Biochemist: How does a small helical protein grip a surface that mixes charged side chains, exposed loop backbone and hydrophobic patches, when every polar group it buries must give up water? The target is the ATP phosphoribosyltransferase regulatory subunit from Bacillaceae, possibly one domain of it.

Target sequence: MFLPAGSRDLTGRQLVNRVAIYEKFQSVVNLRNYQAIETPVIEYSTTFTNPYAGMTLKKMLKWFDEEGEIEVLRPDWTIAVARALANQQSNQQKWAYAGSVFKKDHAGVESHQAGIEIIRTPGLFGEYESLFTAVRFLRELGLQQYSIELGHTEIFETFISSLKLDEAAASQIRQAMHDKRKDEVYRLVKETGNEETAEAVAALADAFGGTAILDKFAGEWENNSKLLPVIQELQQLAAALEELGQDVIVDLGRVKQLPYYNGAMFRGFLADSGAECFSGGRYDELYEQFGGKMSAVGLAFDMDVLATALPAPEKQERICLLTDEKGLIAAEALRYKYPDAVVDVRTEATAENYDRVYKVVQSGEGYEVVEK

Starting minibinder: SLLKEIRKNILDDMEQTAKDIKEQEKKVKKAEKEYKEDGGDESEKKLKKARRELKSLQKRYVYLNIRLLQVRKKM

Structure prediction before any mutation:
């Protein structure tokens, strides 16, 4: 009984929880006018590796088809949904999905996501609606101890774009910023010959905390026509989340996790484990590869993280109807007397625990249950 | 290793942030006393600002702890 590396069968609490979480997700998004979409698992690699999407082939599960094209297992839902929606003749704004993505990762090759994509989103509507949907969903799950992190791609990217670096150099600085290696960020930027920019970018590595940091940087950037509006946008999002009673953290040194993000970014972290239970952001330029312009915001939940975080589901009453073969038809009819219970029918006694056990016995011309 | 460097930086920042929180708590207590004694608009503004700064430091500590947990899991 062998599986390829990174593959596993799932049973027990983890699977039970993931099914329940998915059902709750569907209920929440259905009541908010999201429509379901499912894209194929198998896609062409160029859907994800093109300049607008910006993914690399290295970690994808891939093969050559008979025509010499590279096919992949879907590594990203947002790009796949964008491909599908680009050809739709629909006014539907809000879309929801659930299913696996596949990437070679030290944690495994298959992960389970549920997520939303909101297209044609004027102003901050997509950010508000996606975050409000996330808050509602997490509350319906009963999760209370989590924080919402806010960031924006334009802060770091504004400074880095002025340096006119090749992508390898920019990627190296992004990784150092992601790791909050302030001295390394300073060193790498200073090597480009611009010490003032090196100081400014390195300061972003410390620019995180509560929402008061937004007021500080609104003051520092009051005459910066590019960055002041970005800070004001974050102030609006943070204020809305605080109005809903949410714990908000700001990180102005946030760098884009996904190449196609071009605006606000947000994540949810579980307080007790530090695990990222959702992530999302604005991606206004992804649809341009299909000849159109379409503003968009997306948000995806890590269903595996959520399944781990939830307690076992509440236990229903478990009833056993014990019968011989002659009573099986009667037991089938009788089980529906217990519509709120888990009802098992067995022909042999077992050590398995039930809350109640009944025998199905012949009584006259019919059958009835008697408590064992 | 790089993960050990990142962890050390987080722990150092957490230690400094904890010191900053204690200092800011003292500033909040001072501002509370001043507002309680005079009740004016200026003392109220100082108190709100001090409390907002304390909350920001507390959120910084929460974020650092989240990052520490994530780094420890990779090790």
């Amino acid at each position: 009984m062998f599986l390829p590396a990174g593959s596993r069968d799932l049973t027990g609490r983890q699977l039970v929880n993931r099914v329940a979480i998915y059902e709750k997700f569907q209920s929440v998004v259905n009541l908010r006018n999201y429509q379901a979409i499912e894209t194929p698992v198998i896609e062409y690699s160029t859907t994800f590796t093109n300049p607008y999407a910006g993914m690399t082939l290295k970690k994808m599960l891939k093969w050559f088809d008979e025509e010499g094209e590279i096919e992949v297992l879907r590594p990203d839902w947002t790009i796949a949904v964008a491909r599908a929606l680009a050809n739709q003749q629909s006014n539907q704004q809000k879309w929801a999905y659930a299913g696996s993505v596949f990437k070679k990762d030290h944690a495994g090759v298959e992960s389970h996501q549920a997520g939303i994509e909101i297209i044609r989103t004027p102003g901050l509507f997509g950010e508000y609606e996606s975050l409000f949907t996330a808050v509602r969903f997490l509350r319906e799950l009963g999760l209370q101890q989590y924080s919402i992190e806010l960031g924006h791609t334009e802060i770091f990217e504004t400074f880095i774009s002025s340096l006119k670096l090749d992508e390898a150099a920019a990627s190296q600085i992004r990784q150092a910023m992601h790791d909050k290696r302030k001295d390394e960020v300073y060193r790498l930027v200073k090597e480009t010959g611009n010490e003032e920019t090196a100081e400014a970018v390195a300061a972003l590595a410390d620019a995180f905390g509560g929402t008061a940091i937004l007021d500080k940087f609104a003051g520092e950037w009051e005459n910066n026509s590019k960055l002041l509006p970005v800070i004001q946008e974050l102030q609006q999002l943070a204020a809305a989340l605080e109005e809903l009673g949410q714990d908000v953290i700001v990180d102005l040194g946030r760098v884009k996790q996904l190449p196609y993000y071009n605006g606000a970014m947000f994540r949810g972290f579980l307080a007790d484990s530090g695990a990222e239970c959702f992530s999302g952001g604005r991606y206004d330029e992804l649809y341009e590869q299909f000849g159109g312009k379409m503003s968009a915001v997306g948000l995806a939940f890590d269903m595996d993280v959520l399944a781990t975080a939830l307690p076992a589901p509440e236990k229903q009453e478990r009833i056993c109807l014990l019968t011989d073969e002659k009573g099986l038809i009667a037991a089938e009819a009788l089980r529906y007397k217990y519509p709120d219970a888990v009802v098992d029918v067995r022909t042999e006694a077992t050590a398995e625990n039930y809350d109640r056990v009944y025998k199905v016995v012949q009584s006259g011309e019919g059958y009835e249950v008697v408590e064992k | 290793s790089l993960l050990k460097e990142i962890r050390k930086n987080i722990l150092d920042d957490m230690e400094q942030t904890a010191k900053d929180i204690k200092e800011q708590e003292k500033k909040v207590k001072k501002a509370e006393k001043e507002y309680k004694e005079d009740g004016g608009d200026e003392s109220e503004k100082k108190l709100k600002k001090a409390r907002r700064e304390l909350k920001s430091l507390q959120k910084r500590y929460v974020y650092l702890n989240i990052r520490l947990l994530q780094v420890r899991k990779k090790m």

Structural biologist: The structures and binding effects may be plausible, but all are computed and none measured. The binder has 75 residues, so any number above that belongs to the target. Its second helix makes most of the starting contacts, with help from the first.

Biochemist: What does Leu2→Tyr + Glu5→Asp do in the first helix?

Structural biologist: The design is about as likely to bind as the start, by the model. Tyr2 keeps leucine's contact with target Arg181 and adds packing and a hydrogen bond to Asp179. The shorter Asp5 loses the salt bridge to Arg181. Gain and loss may cancel, and the start remains the running best.

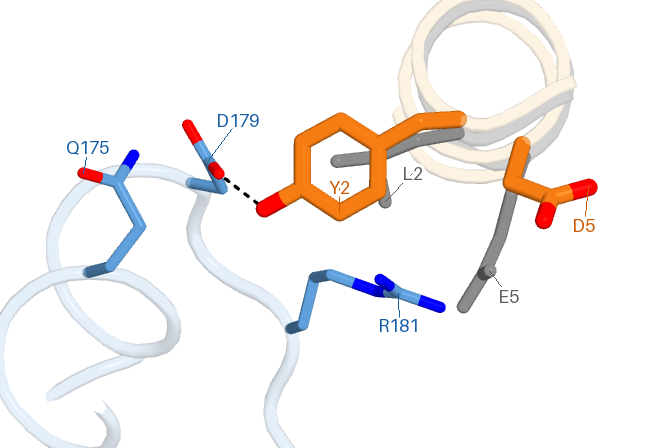
Leu2→Tyr + Glu5→Asp near target Asp179 and Arg181, with old side chains gray, new ones orange and target residues blue. The close-ups each come from a single predicted structure, whose polar contacts are dashed; the discussion ignores those that don't recur across predictions.

Biochemist: And Arg60→Phe + Leu64→Phe, in the second helix?

Structural biologist: That is expected to be a much weaker binder. Both original residues rest against target Phe208. Arg60 also forms a salt bridge with Asp206 and hydrogen-bonds to the backbone of Asp206 and Phe208, which a phenyl ring cannot do. The variant has no reliable placement, and either change could be responsible.

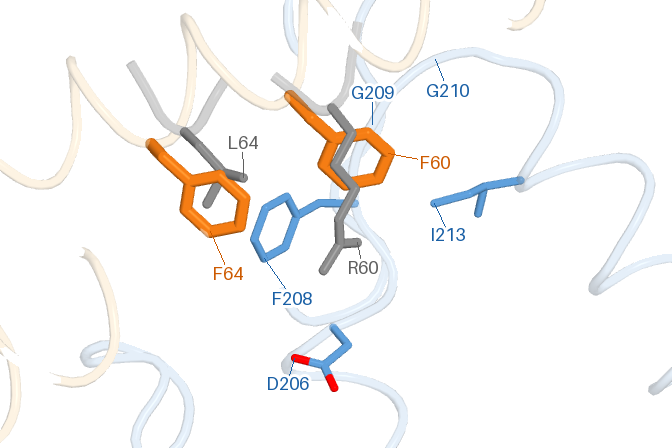
Arg60→Phe + Leu64→Phe beside target Asp206 and Phe208.

Biochemist: What about Glu42→Ala?

Structural biologist: Predicted binding is essentially unchanged. Position 42 lies in the second helix, but neither side chain makes lasting contact with the target. Glu42 stays.

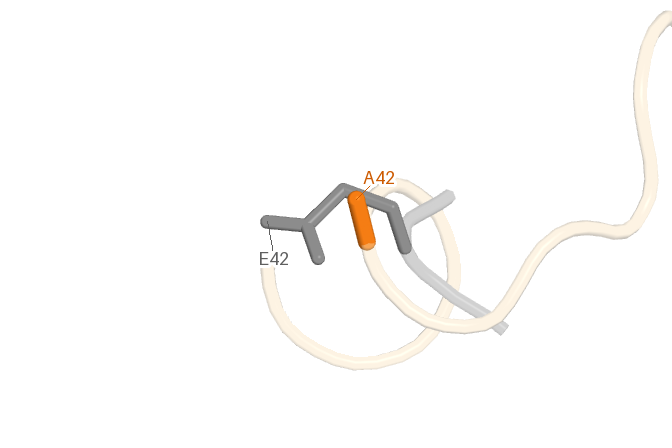
Glu42→Ala, with no target residue near enough to draw.

Biochemist: How does Ile6→Val + Val62→Ala + Leu64→Gln fare?

Structural biologist: By the model, it is less likely to bind than the start. Val6 still meets target Asp179 and adds Arg181, while Gln64 stays against Phe208. Ala62, however, loses valine's contact with Ile249, and binder Lys59 stops packing against Asp247. Poorer hydrophobic coverage is a plausible cause, though the changes aren't separated.

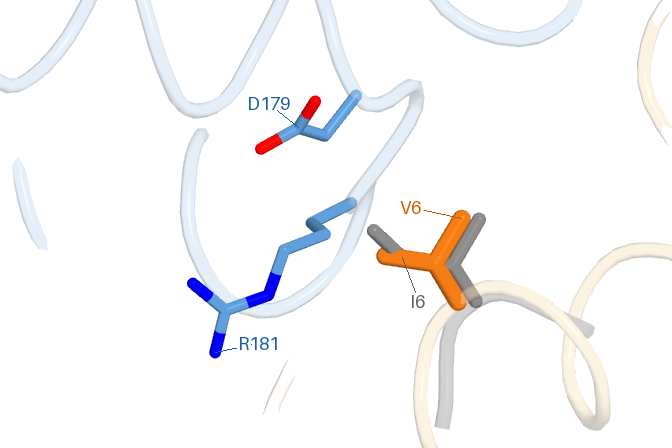
Ile6→Val beside target Asp179 and Arg181.

Biochemist: Suppose the changes are Arg52→Ile + Tyr63→His + Arg67→His?

Structural biologist: A far weaker binder is expected. These second-helix residues all make polar contacts at the start. Arg52 hydrogen-bonds to target Thr211 and pairs with Asp215, and Arg67 bonds to the backbone of Asp179. Tyr63 lies against Phe208 and Ile249 while hydrogen-bonding to Glu149 and Asp251. Shorter replacements probably cannot span these distances, but the variant's position is too uncertain to tell.

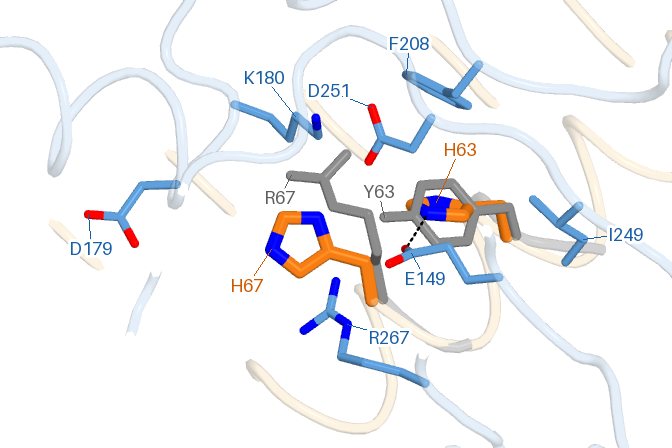
Tyr63→His + Arg67→His among target Glu149, Asp179, Phe208, Ile249 and Asp251.

Biochemist: What happens with Leu64→Tyr alone?

Structural biologist: Binding becomes much less likely, by the model. Leucine sits against target Phe208, whereas tyrosine yields no dependable complex. I infer that there is little room for an aromatic ring. That fits the earlier phenylalanine design, and also the slimmer glutamine keeping its contact.

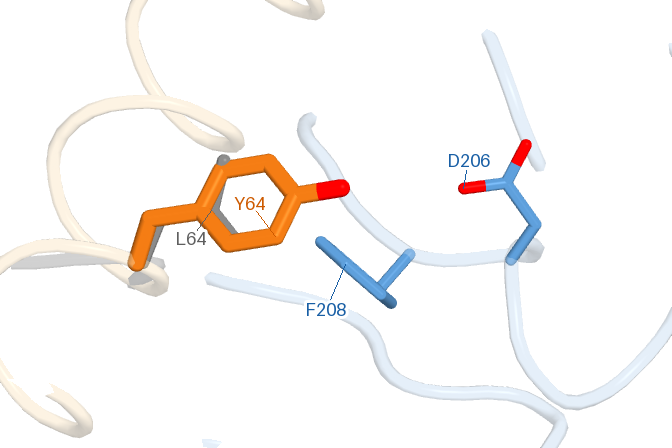
Leu64→Tyr next to target Asp206 and Phe208.

Biochemist: And Ser56→His?

Structural biologist: This is expected to be a stronger binder, and it becomes the running best. From the second helix, serine touches target Gly210 and hydrogen-bonds to its backbone. Histidine preserves that bonding and reaches Gly209 and Ile213. Glycines leave the loop's backbone exposed, so a flat, polar ring may cover it better than a small hydroxyl group.

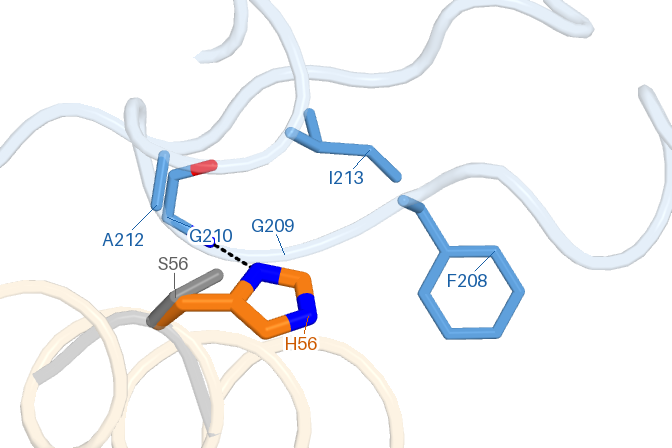
Ser56→His at target Gly209, Gly210 and Ile213.

Biochemist: With His56 in place, what of Ile6→Arg + Arg60→Val + Tyr63→Phe?

Structural biologist: The model makes it far less likely to bind and cannot settle on a placement. Valine cannot reproduce Arg60's salt bridge to target Asp206, and phenylalanine lacks the hydroxyl for Glu149 and Asp251. Those losses may matter, but so may replacing Ile6, which rests on Asp179.

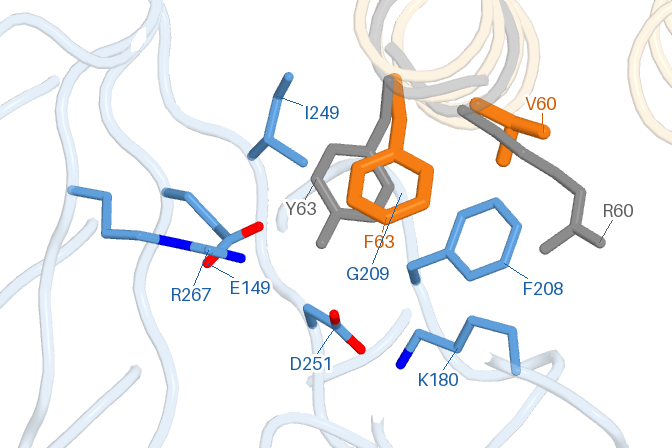
Tyr63→Phe + Arg60→Val near target Glu149, Phe208, Ile249 and Asp251.

Biochemist: What comes of Ile6→Tyr + Arg52→Asn?

Structural biologist: It is expected to be a weaker binder than the running best. Tyr6 touches target Asp179 as isoleucine does, but the short, neutral Asn52 loses the Asp215 salt bridge and only grazes Ala212. Binder Leu2 and Glu5 also let go of Arg181, and Arg67 loses its bond to the Asp179 backbone, so the cost may be spread across the interface.

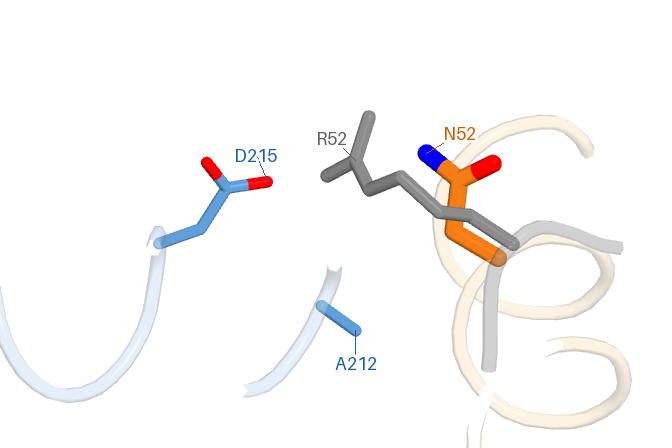
Arg52→Asn near target Ala212 and Asp215.

Biochemist: And Arg60→Ser by itself?

Structural biologist: That design is less likely to bind, by the model. Serine still touches target Phe208 and bonds to its backbone, but the salt bridge and backbone bond to Asp206 disappear, as does binder Arg67's bond to Asp179. This isolated change suggests that arginine's reach and charge matter, so Arg60 stays.

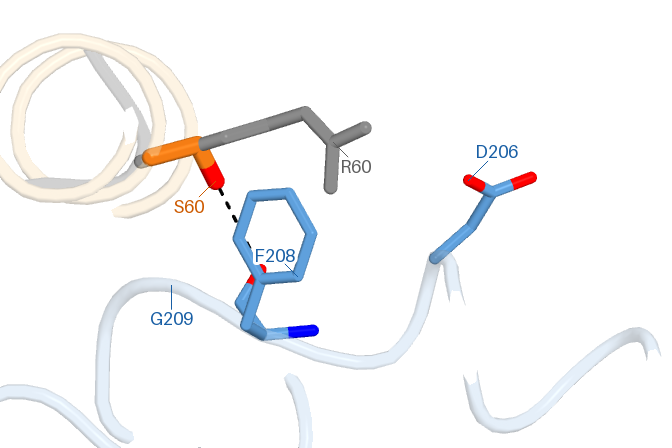
Arg60→Ser beside target Asp206, Phe208 and Gly209.

Biochemist: How about Asp13→Arg + Lys30→Ala + Arg52→Lys?

Structural biologist: The expectation is a stronger binder, and all three join His56 in the running best. In the first helix, Asp13 holds a negative charge near target Asp206. Arg13 turns that into a salt bridge and hydrogen-bonds to the backbone of Lys180 and Ala205. Lys52 keeps the Ala212 contact and Asp215 pairing while packing against Thr211, and position 30 has no persistent contact either way. Binder Arg67 shifts its backbone bond from Asp179 to His178 and approaches the like-charged Arg267. The charge reversal is an attractive explanation, but no design isolates it.

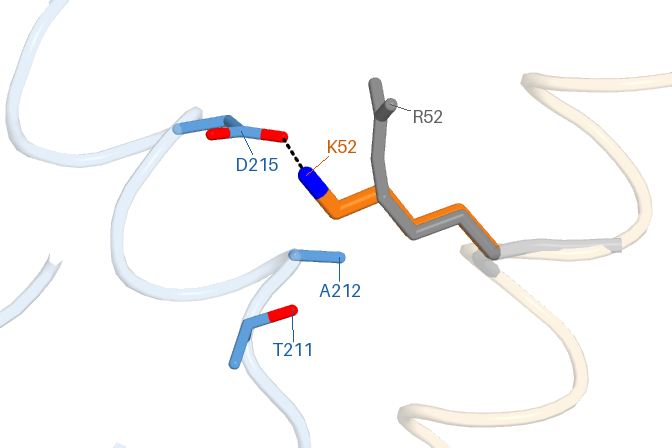
Arg52→Lys beside target Thr211, Ala212 and Asp215.

Biochemist: What does His56→Leu + Asn65→Trp + Arg67→Glu give?

Structural biologist: A design much less likely to bind, by the model, with no trustworthy arrangement on the target. In the running best, His56 covers target Gly209, Gly210, Ala212 and Ile213, while Asn65 just brushes Ala271. Glutamate at 67 might seem suited to nearby Lys180 and Arg267, yet it cannot donate arginine's hydrogen bond to the His178 backbone. Which change does the damage is unresolved.

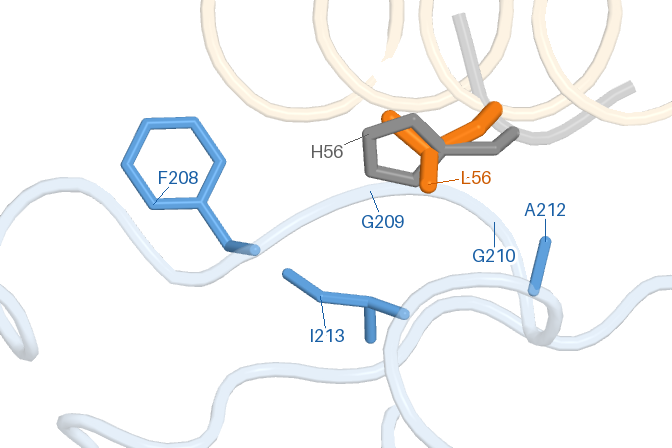
His56→Leu at target Gly209, Gly210, Ala212 and Ile213.

Biochemist: And Lys59→Met + Val62→Leu, along the second helix?

Structural biologist: Together they are expected to make a stronger binder, and both are carried forward. Met59 gives up lysine's salt bridge to target Asp247 but lies against that residue and Gly210, while binder Lys55 takes over the pairing. Leu62 retains the Ile249 contact. The new side chains may fill the interface better while the acid keeps a partner.

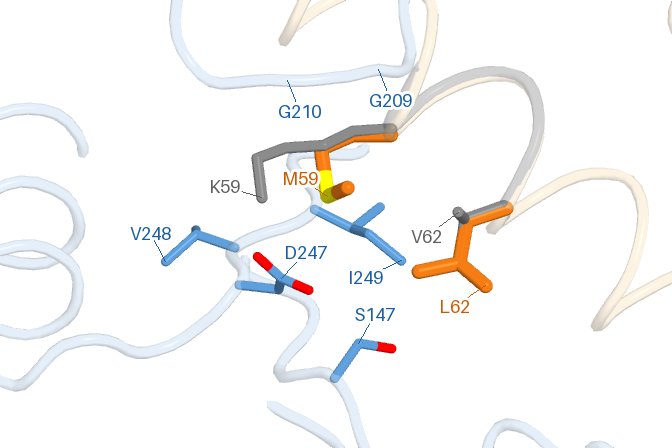
Lys59→Met + Val62→Leu near target Gly210, Asp247 and Ile249.

Biochemist: What about Lys55→Tyr + His56→Thr + Arg60→Val?

Structural biologist: It is expected to be a much weaker binder than the running best. Tyr55 trades the salt bridge with target Asp247 for a hydrogen bond, Thr56 only skims the glycine loop, and Val60 touches Phe208 without arginine's polar bonds. Binder Arg13 also loses its backbone bonds and Lys52 leaves Thr211, although Arg67 regains its bond to Asp179. The grip around the loop appears to loosen broadly.

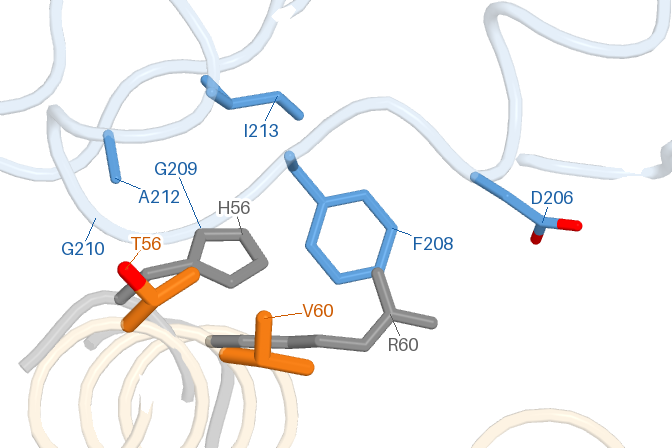
His56→Thr + Arg60→Val along target Asp206, Phe208, Gly209 and Gly210.

Biochemist: Which design comes out best overall?

Structural biologist: The one carrying Asp13→Arg + Lys30→Ala + Arg52→Lys + Ser56→His + Lys59→Met + Val62→Leu. It is expected to be a much stronger binder than the start, and its interface is predicted with confidence.

Final sequence: SLLKEIRKNILDRMEQTAKDIKEQEKKVKAAEKEYKEDGGDESEKKLKKARKELKHLQMRYLYLNIRLLQVRKKM

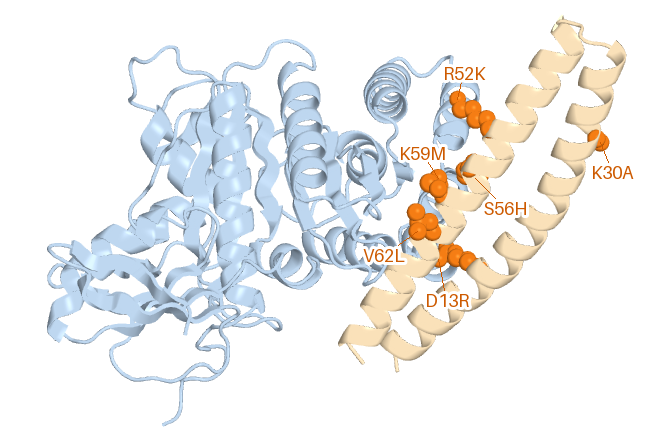
The whole final complex, with the target pale blue, the binder pale orange and side chains that differ from the start as orange spheres.

Biochemist: So what does this target want from a binder?

Structural biologist: The predictions favor long, positive side chains facing its acids: binder Arg13 and Arg60 at Asp206, lysine or arginine at 52 for Asp215, and Lys55 at Asp247. They favor histidine at 56 over the glycine loop, with methionine at 59 alongside, and leucines at 62 and 64 against Ile249 and Phe208. Tyr63 supplies both a ring for that hydrophobic patch and a hydroxyl for neighboring acids, while Arg67 bonds to target backbone.

The evidence is cleanest at 56, 60 and 64, where single changes stand alone; the rest relies on combinations. The predictions argue against an aromatic ring at 64, against shortening Arg60 and, more tentatively, against an acid at 13 or stripping the polar groups from 52, 56 and 63.